User: The target is a bacterial ferrous iron transporter FeoA-like domain-containing protein: MEERISLTEMNANEFGKVVELIGGHGMVKSLENMGIRIGTEIRKVSQQLMGGPVIVSQGNTRVAIGYGMAKRIIIEVKK

The starting nanobody, numbered sequentially, is: QVQLQESGGGLVQAGGSLRLSCAASGRTYSLFSMGWFRQAPGTEREFVAAIYISTGRTYYADSVKGRFTISIDKAKNTVYLQMNSLKPEDTAVYYCAADELGSGRDYVDYWGQGTQVTVSS

Modelled complex:
């Protein structure tokens, strides 16, 4: 039913929930300042390009996440 | 360190097909994704397709959707790009690209040397 993938692997308009952050305290803090933490529900706004920034929406707010950090955000999505 | 070697390029008539291969060697266990970019003379390198190694999820540039298929043989650490219904605008040098989860970088970690694809009308 559910699958765990990197944020970069989400398709455009796919919904998911943040379930893991693979990184140190600094990465976690940066994401929290953007409103992203374990449990946050997001929608992927645009199709991911290798090496390009990742745009997600959280409610009516759009957040841009660098590709390097986005790789390390693990999302639970429905298959 | 990882090295990437492309093969399979060549000259083909419009409407034809080619299959590109990219073999990865070195510390390949750390790879997160592999893919293809292309560059025609006088243009910027553009994204073509990518595959995420663990999940097998794939992504394509709009210009190649429905015509190109990316796949991976994990046992050989080799990624393939099946290119069907080729058009003259697909003419370019095709570069294999690879990227590690742990790099934290906002750009591709490894590039191949490139293989020429020429599509004649």
């Amino acid at each position: 039913m559910e699958e765990r993938i990197s944020l970069t692997e989400m398709n455009a308009n796919e919904f998911g929930k943040v379930v893991e952050l693979i990184g140190g305290h600094g990465m976690v803090k940066s994401l929290e300042n953007m409103g992203i933490r374990i449990g946050t529900e997001i929608r992927k706004v645009s199709q991911q390009l290798m090496g390009g920034p990742v745009i997600v929406s959280q409610g009516n707010t759009r957040v841009a996440i660098g590709y390097g950090m986005a790789k390390r955000i693990i999302i639970e999505v429905k298959k | 360190q990882v090295q990437l070697q492309e093969s399979g390029g060549g000259l083909v008539q419009a409407g034809g097909s080619l299959r590109l291969s990219c073999a990865a060697s070195g510390r390949t266990y750390s790879l997160f994704s592999m893919g293809w970019f292309r560059q025609a003379p006088g243009t910027e390198r553009e994204f073509v397709a990518a595959i995420y190694i663990s999940t097998g999820r794939t992504y394509y540039a709009d210009s190649v959707k429905g015509r190109f298929t990316i796949s991976i043989d994990k046992a050989k650490n080799t990624v393939y790009l099946q290119m069907n219904s080729l058009k003259p605008e697909d003419t370019a040098v095709y570069y294999c690209a690879a990227d590690e989860l742990g790099s934290g970088r906002d750009y591709v970690d490894y590039w191949g040397q490139g293989t020429q694809v020429t599509v004649s009308s």

The structures here are computed, so every effect on binding is a prediction rather than a measurement.

What does R57K/L101N do to the nanobody?

Advisor: The modelled interaction gets much weaker. In CDR2, Arg57 forms salt bridges with target Glu3 and Glu14 and hydrogen-bonds to the Glu9 backbone, while CDR3's Leu101 rests against target Lys71 and Arg72. Lysine keeps the charge but may not span as many partners, and asparagine is more polar than leucine. The variant has no reliable pose, and either swap could be responsible.

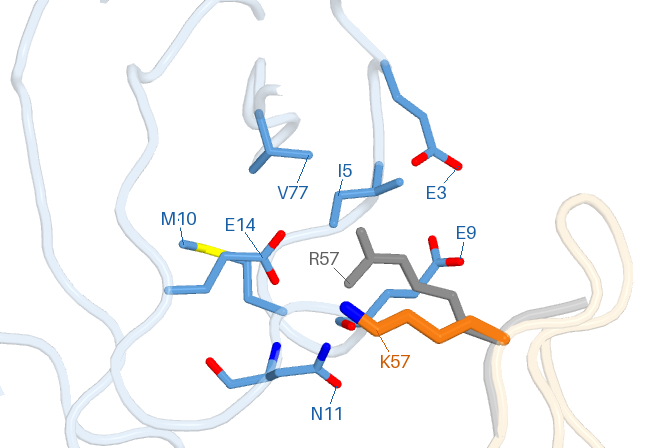
R57K laid onto the earlier pose, with the old side chain gray, the new one orange and target residues, including Glu3, Glu9 and Glu14, blue. Dashes in these pictures mark polar contacts in a single prediction; the text counts only contacts that most of the models share.

User: What about D99Y/S103I in CDR3?

Advisor: It is predicted to diminish binding sharply. Asp99 hydrogen-bonds to target Tyr67 and pairs with target Lys71, which also bonds to the binder's Ser103. The bulkier replacements may crowd this patch, though their placement is uncertain.

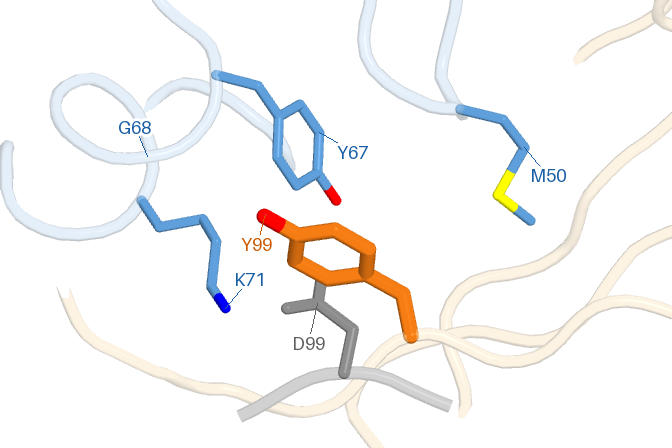
D99Y beside target Met50, Tyr67 and Lys71.

User: And S33A/Y107E?

Advisor: The modelled interaction gets stronger, making this the current lead. Before and after, CDR1 position 33 only grazes target Met50 and Tyr67, and CDR3 position 107 grazes target Gly51. Binder Asp99 gains packing against target Met50 but loses its salt bridge, so the contacts offer no clear explanation.

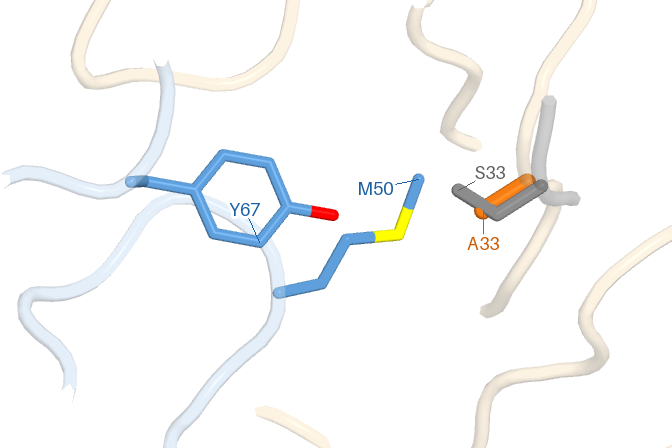
S33A near target Met50 and Tyr67.

User: Building on that, how does F32T/R57Y/L101F/D106N fare?

Advisor: Predicted binding falls steeply, leaving no dependable pose. The design removes Arg57's charge and shrinks CDR1's Phe32, which lies against target Ser6 and Lys71. In CDR3, it enlarges Leu101 and neutralizes Asp106, which hydrogen-bonds to the backbone of target Tyr67 and Gly68. These effects cannot be separated.

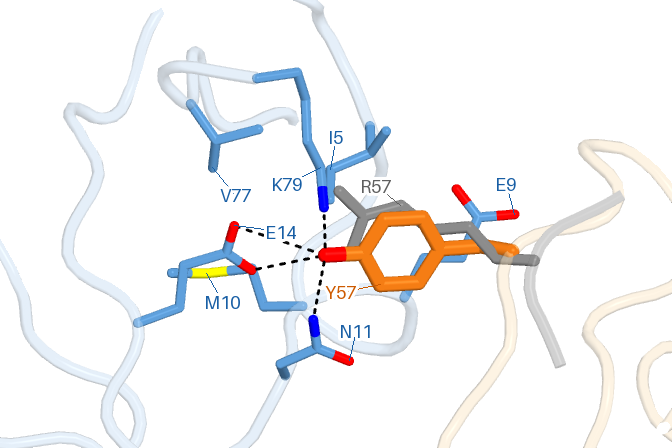
R57Y near target Ile5, Glu9 and Glu14.

User: What happens with F32S/L101P/D106G?

Advisor: The modelled interaction becomes far weaker. Serine gives up Phe32's packing surface, glycine removes Asp106's carboxylate, and proline may bend CDR3 differently. Without a trustworthy pose, these remain possible causes.

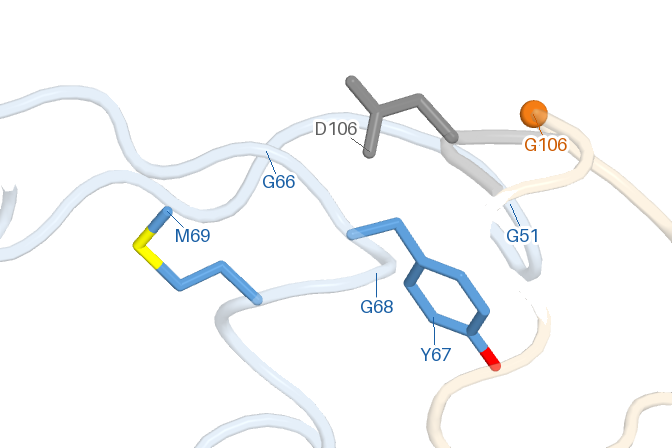
D106G laid onto the earlier pose by target Gly66, Tyr67 and Gly68.

User: And F32L/G102R/R105S?

Advisor: This design is predicted to boost binding and becomes the current lead. Leu32 keeps the packing against target Ser6 and Lys71, so an aromatic ring seems unnecessary. In CDR3, Arg102 brushes target Ile22 and Arg72, while Ser105 loses Arg105's backbone bond to target Gly68. Binder Tyr52 and Tyr59 gain hydrogen bonds to target Thr8 and Asn11, respectively, which may contribute.

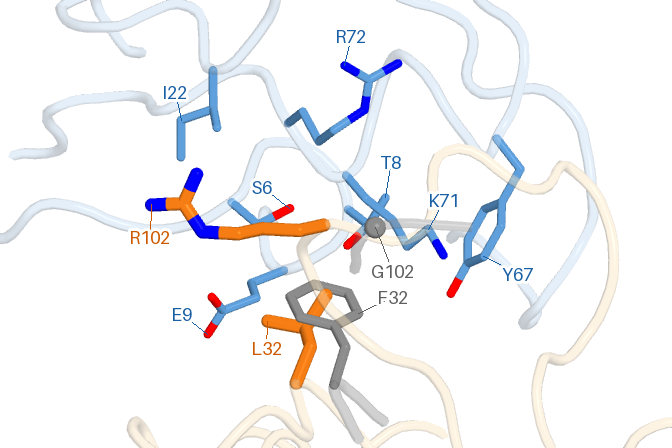
F32L/G102R with target Ser6, Ile22, Lys71 and Arg72.

User: What does G35S/Y52L/T55S/A97D do?

Advisor: It greatly diminishes predicted binding, and the pose is unresolved. In CDR2, leucine cannot reproduce Tyr52's hydrogen bonds to target Thr8, although serine retains the hydroxyl that Thr55 offers target Glu9. Binder positions 35 and 97 border target Met50, where added polarity, especially a charge, may be unwelcome.

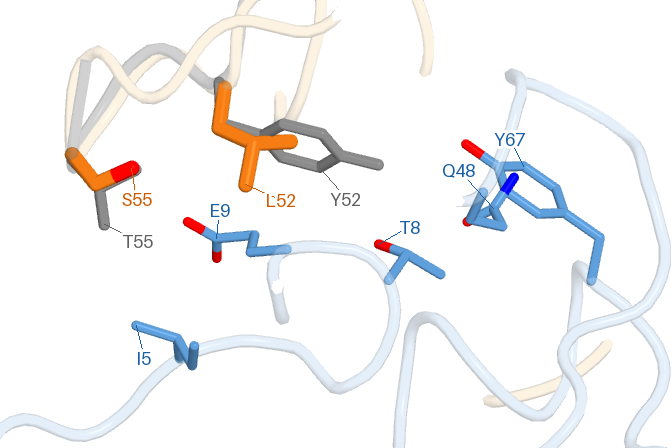
Y52L/T55S laid onto the earlier pose near target Thr8 and Glu9.

User: How about L101Y/S103G/G104T in CDR3?

Advisor: The modelled interaction gets weaker. Glycine removes Ser103's hydrogen bond to target Lys71, while Tyr101 and Thr104 make only glancing contacts around target Arg72. Losing a bond without gaining packing is a plausible cause.

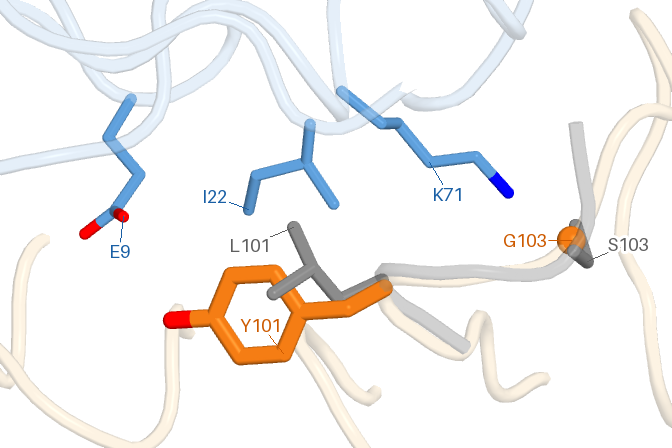
L101Y/S103G with target Glu9, Ile22 and Lys71.

User: And D99V/G104P?

Advisor: Predicted binding gets a boost, and both swaps join the current lead. Val99 gives up aspartate's hydrogen bond but nestles against target Met50, Tyr67 and Lys71, suggesting that this patch suits a compact hydrophobic group. Pro104 hardly meets the target but may stiffen CDR3. Next door, Ser103's backbone gains a bond to target Lys71.

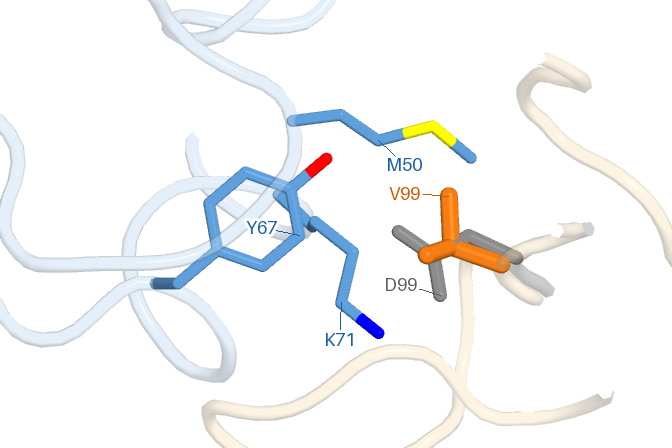
D99V against target Met50, Tyr67 and Lys71.

User: What comes of A33P/D106R?

Advisor: A much weaker modelled interaction. Pro33 gains packing against target Met50, but Arg106 loses aspartate's bonds to the backbone of target Tyr67 and Gly68. Backbone amides at the start of a helix generally favor a negative partner, so arginine is probably mismatched, though proline may also hurt.

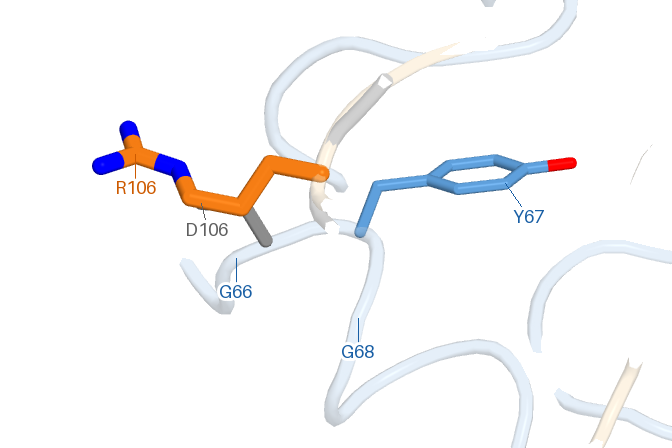
D106R beside target Gly66, Tyr67 and Gly68.

User: What about V99L/R102G?

Advisor: The pair is predicted to diminish binding. Leu99 still meets target Met50 and Tyr67 but no longer presses against Lys71, and Gly102 loses a faint contact with target Ile22. Several CDR2 contacts also disappear while others form. Valine's shape may fit better, but its effect is not isolated.

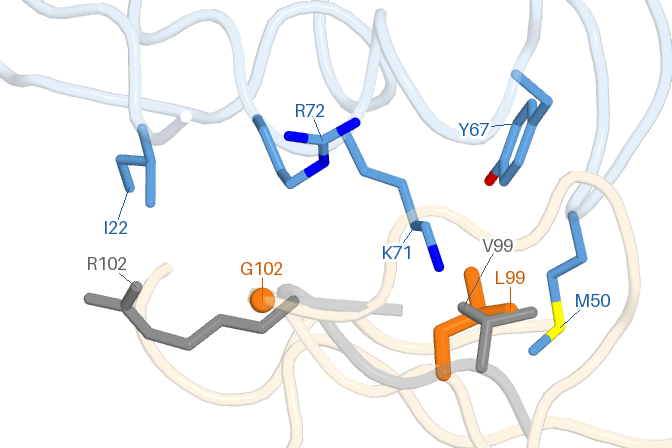
V99L/R102G with target Ile22, Met50, Tyr67 and Lys71.

User: And L32H/G35H/V99L/S103K?

Advisor: Here the modelled interaction weakens greatly. His32 leaves target Ser6 and Lys71 for Glu9, and Leu99 retains only target Met50. His35 also reaches that methionine while framework Phe47 loses it, possibly through crowding. Lys103 preserves the backbone bond to target Lys71 but brings like charges together.

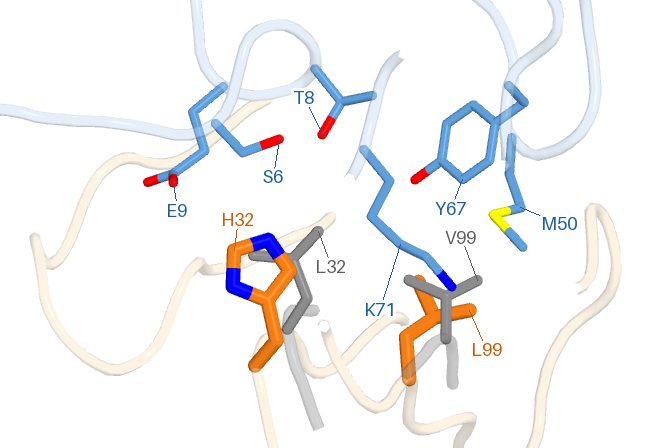
L32H/V99L with target Ser6, Glu9, Met50 and Lys71.

User: How does Y52N/V99F/E100R/P104Y do?

Advisor: Binding is predicted to drop sharply, and no credible pose emerges. Asparagine is probably too short to replace Tyr52 against target Thr8 and Glu9. In CDR3, two new rings add bulk, and Arg100 puts a positive charge where Glu100's backbone bonds to target Lys71. Any of these could matter.

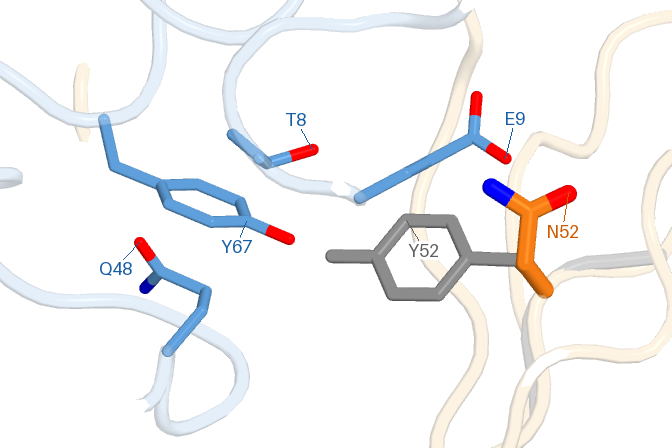
Y52N laid onto the earlier pose near target Thr8 and Glu9.

User: What about P104L/S105E/D106S/D109E in CDR3?

Advisor: The modelled interaction gets far weaker. Leu104 leans on target Arg72, Glu105 shifts its backbone bond from target Gly68 to Lys71, and Glu109 keeps a salt bridge to that lysine. Ser106 bonds to target Gly52 and Gly68 but loses the Tyr67 bond. The missing carboxylate may matter, though the contacts do not fully explain so large a loss.

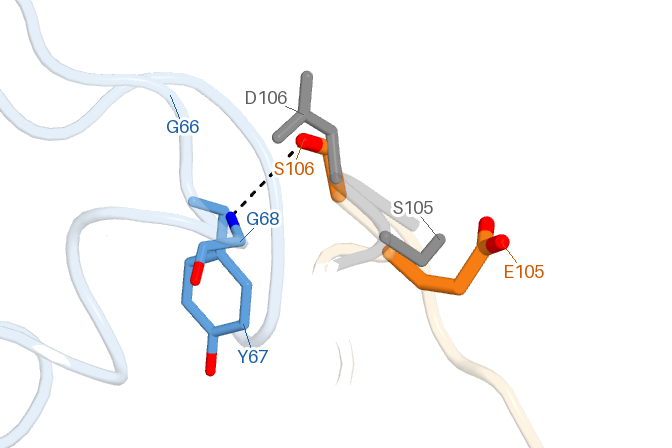
S105E/D106S beside target Gly66, Tyr67 and Gly68.

User: And S30G/T55S/E107G/V108P?

Advisor: These swaps are predicted to boost binding and carry into the current lead. Ser55 keeps threonine's hydrogen bond to target Glu9, and CDR1 position 30 still has no lasting contact. In CDR3, Gly107 and Pro108 only skim target Met50. No firm new contact explains the gain, so loop shape is one possibility.

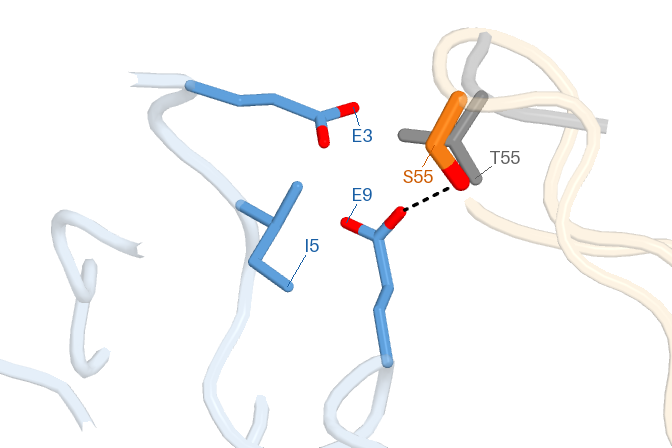
T55S near target Glu3, Ile5 and Glu9.

User: What does S55H/G107E do?

Advisor: Predicted binding is essentially unchanged, so the current lead stays. His55 keeps the bond to target Glu9 and adds packing against target Glu3 and Ile5, while Glu107 loses glycine's light contacts. The effects may be small or may cancel.

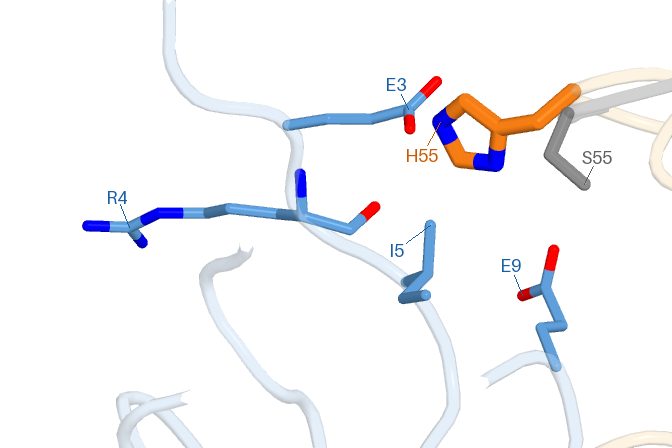
S55H near target Glu3, Ile5 and Glu9.

User: Which design is best overall?

Advisor: The one carrying S30G/F32L/S33A/T55S/D99V/G102R/G104P/R105S/Y107G/V108P. Its interface is confidently modelled, and its predicted binding is far stronger than the starting nanobody's: QVQLQESGGGLVQAGGSLRLSCAASGRTYGLLAMGWFRQAPGTEREFVAAIYISSGRTYYADSVKGRFTISIDKAKNTVYLQMNSLKPEDTAVYYCAAVELRSPSDGPDYWGQGTQVTVSS

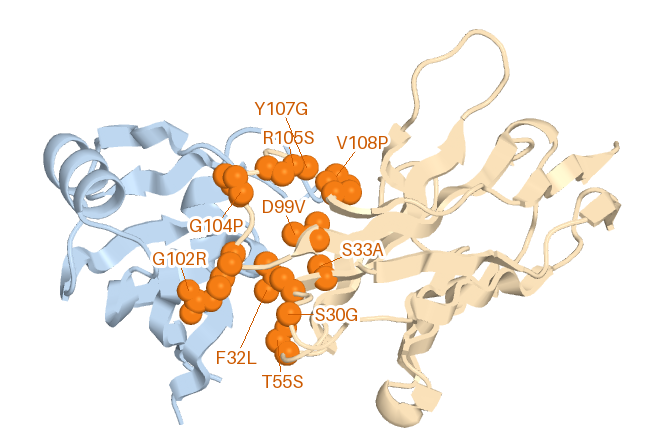
The final complex, with the target pale blue, the binder pale orange and side chains that differ from the start as orange spheres.

User: What does this target want from a binder?

Advisor: The predictions favor a polar CDR2: Arg57 bridging target Glu3 and Glu14, Tyr52 and Tyr59 bonding around target Thr8, Glu9 and Asn11, and a hydrogen-bonding side chain at 55. They also favor hydrophobic cover for target Met50 from binder Phe37, Phe47, Ala50 and Val99, with Leu32 against target Ser6 and Lys71.

CDR3 holds target Gly68 and Lys71 largely through its backbone, helped by Asp109's salt bridge. Asp106 seems worth keeping, although in the final model it retains only a backbone bond, to target Gly52.

The predictions disfavor designs that replace binder Tyr52, Arg57 or Asp106, exceed valine's size at 99, or add bulk or charge at 35 and 97. Each of those swaps comes with others, so their individual roles remain inferences.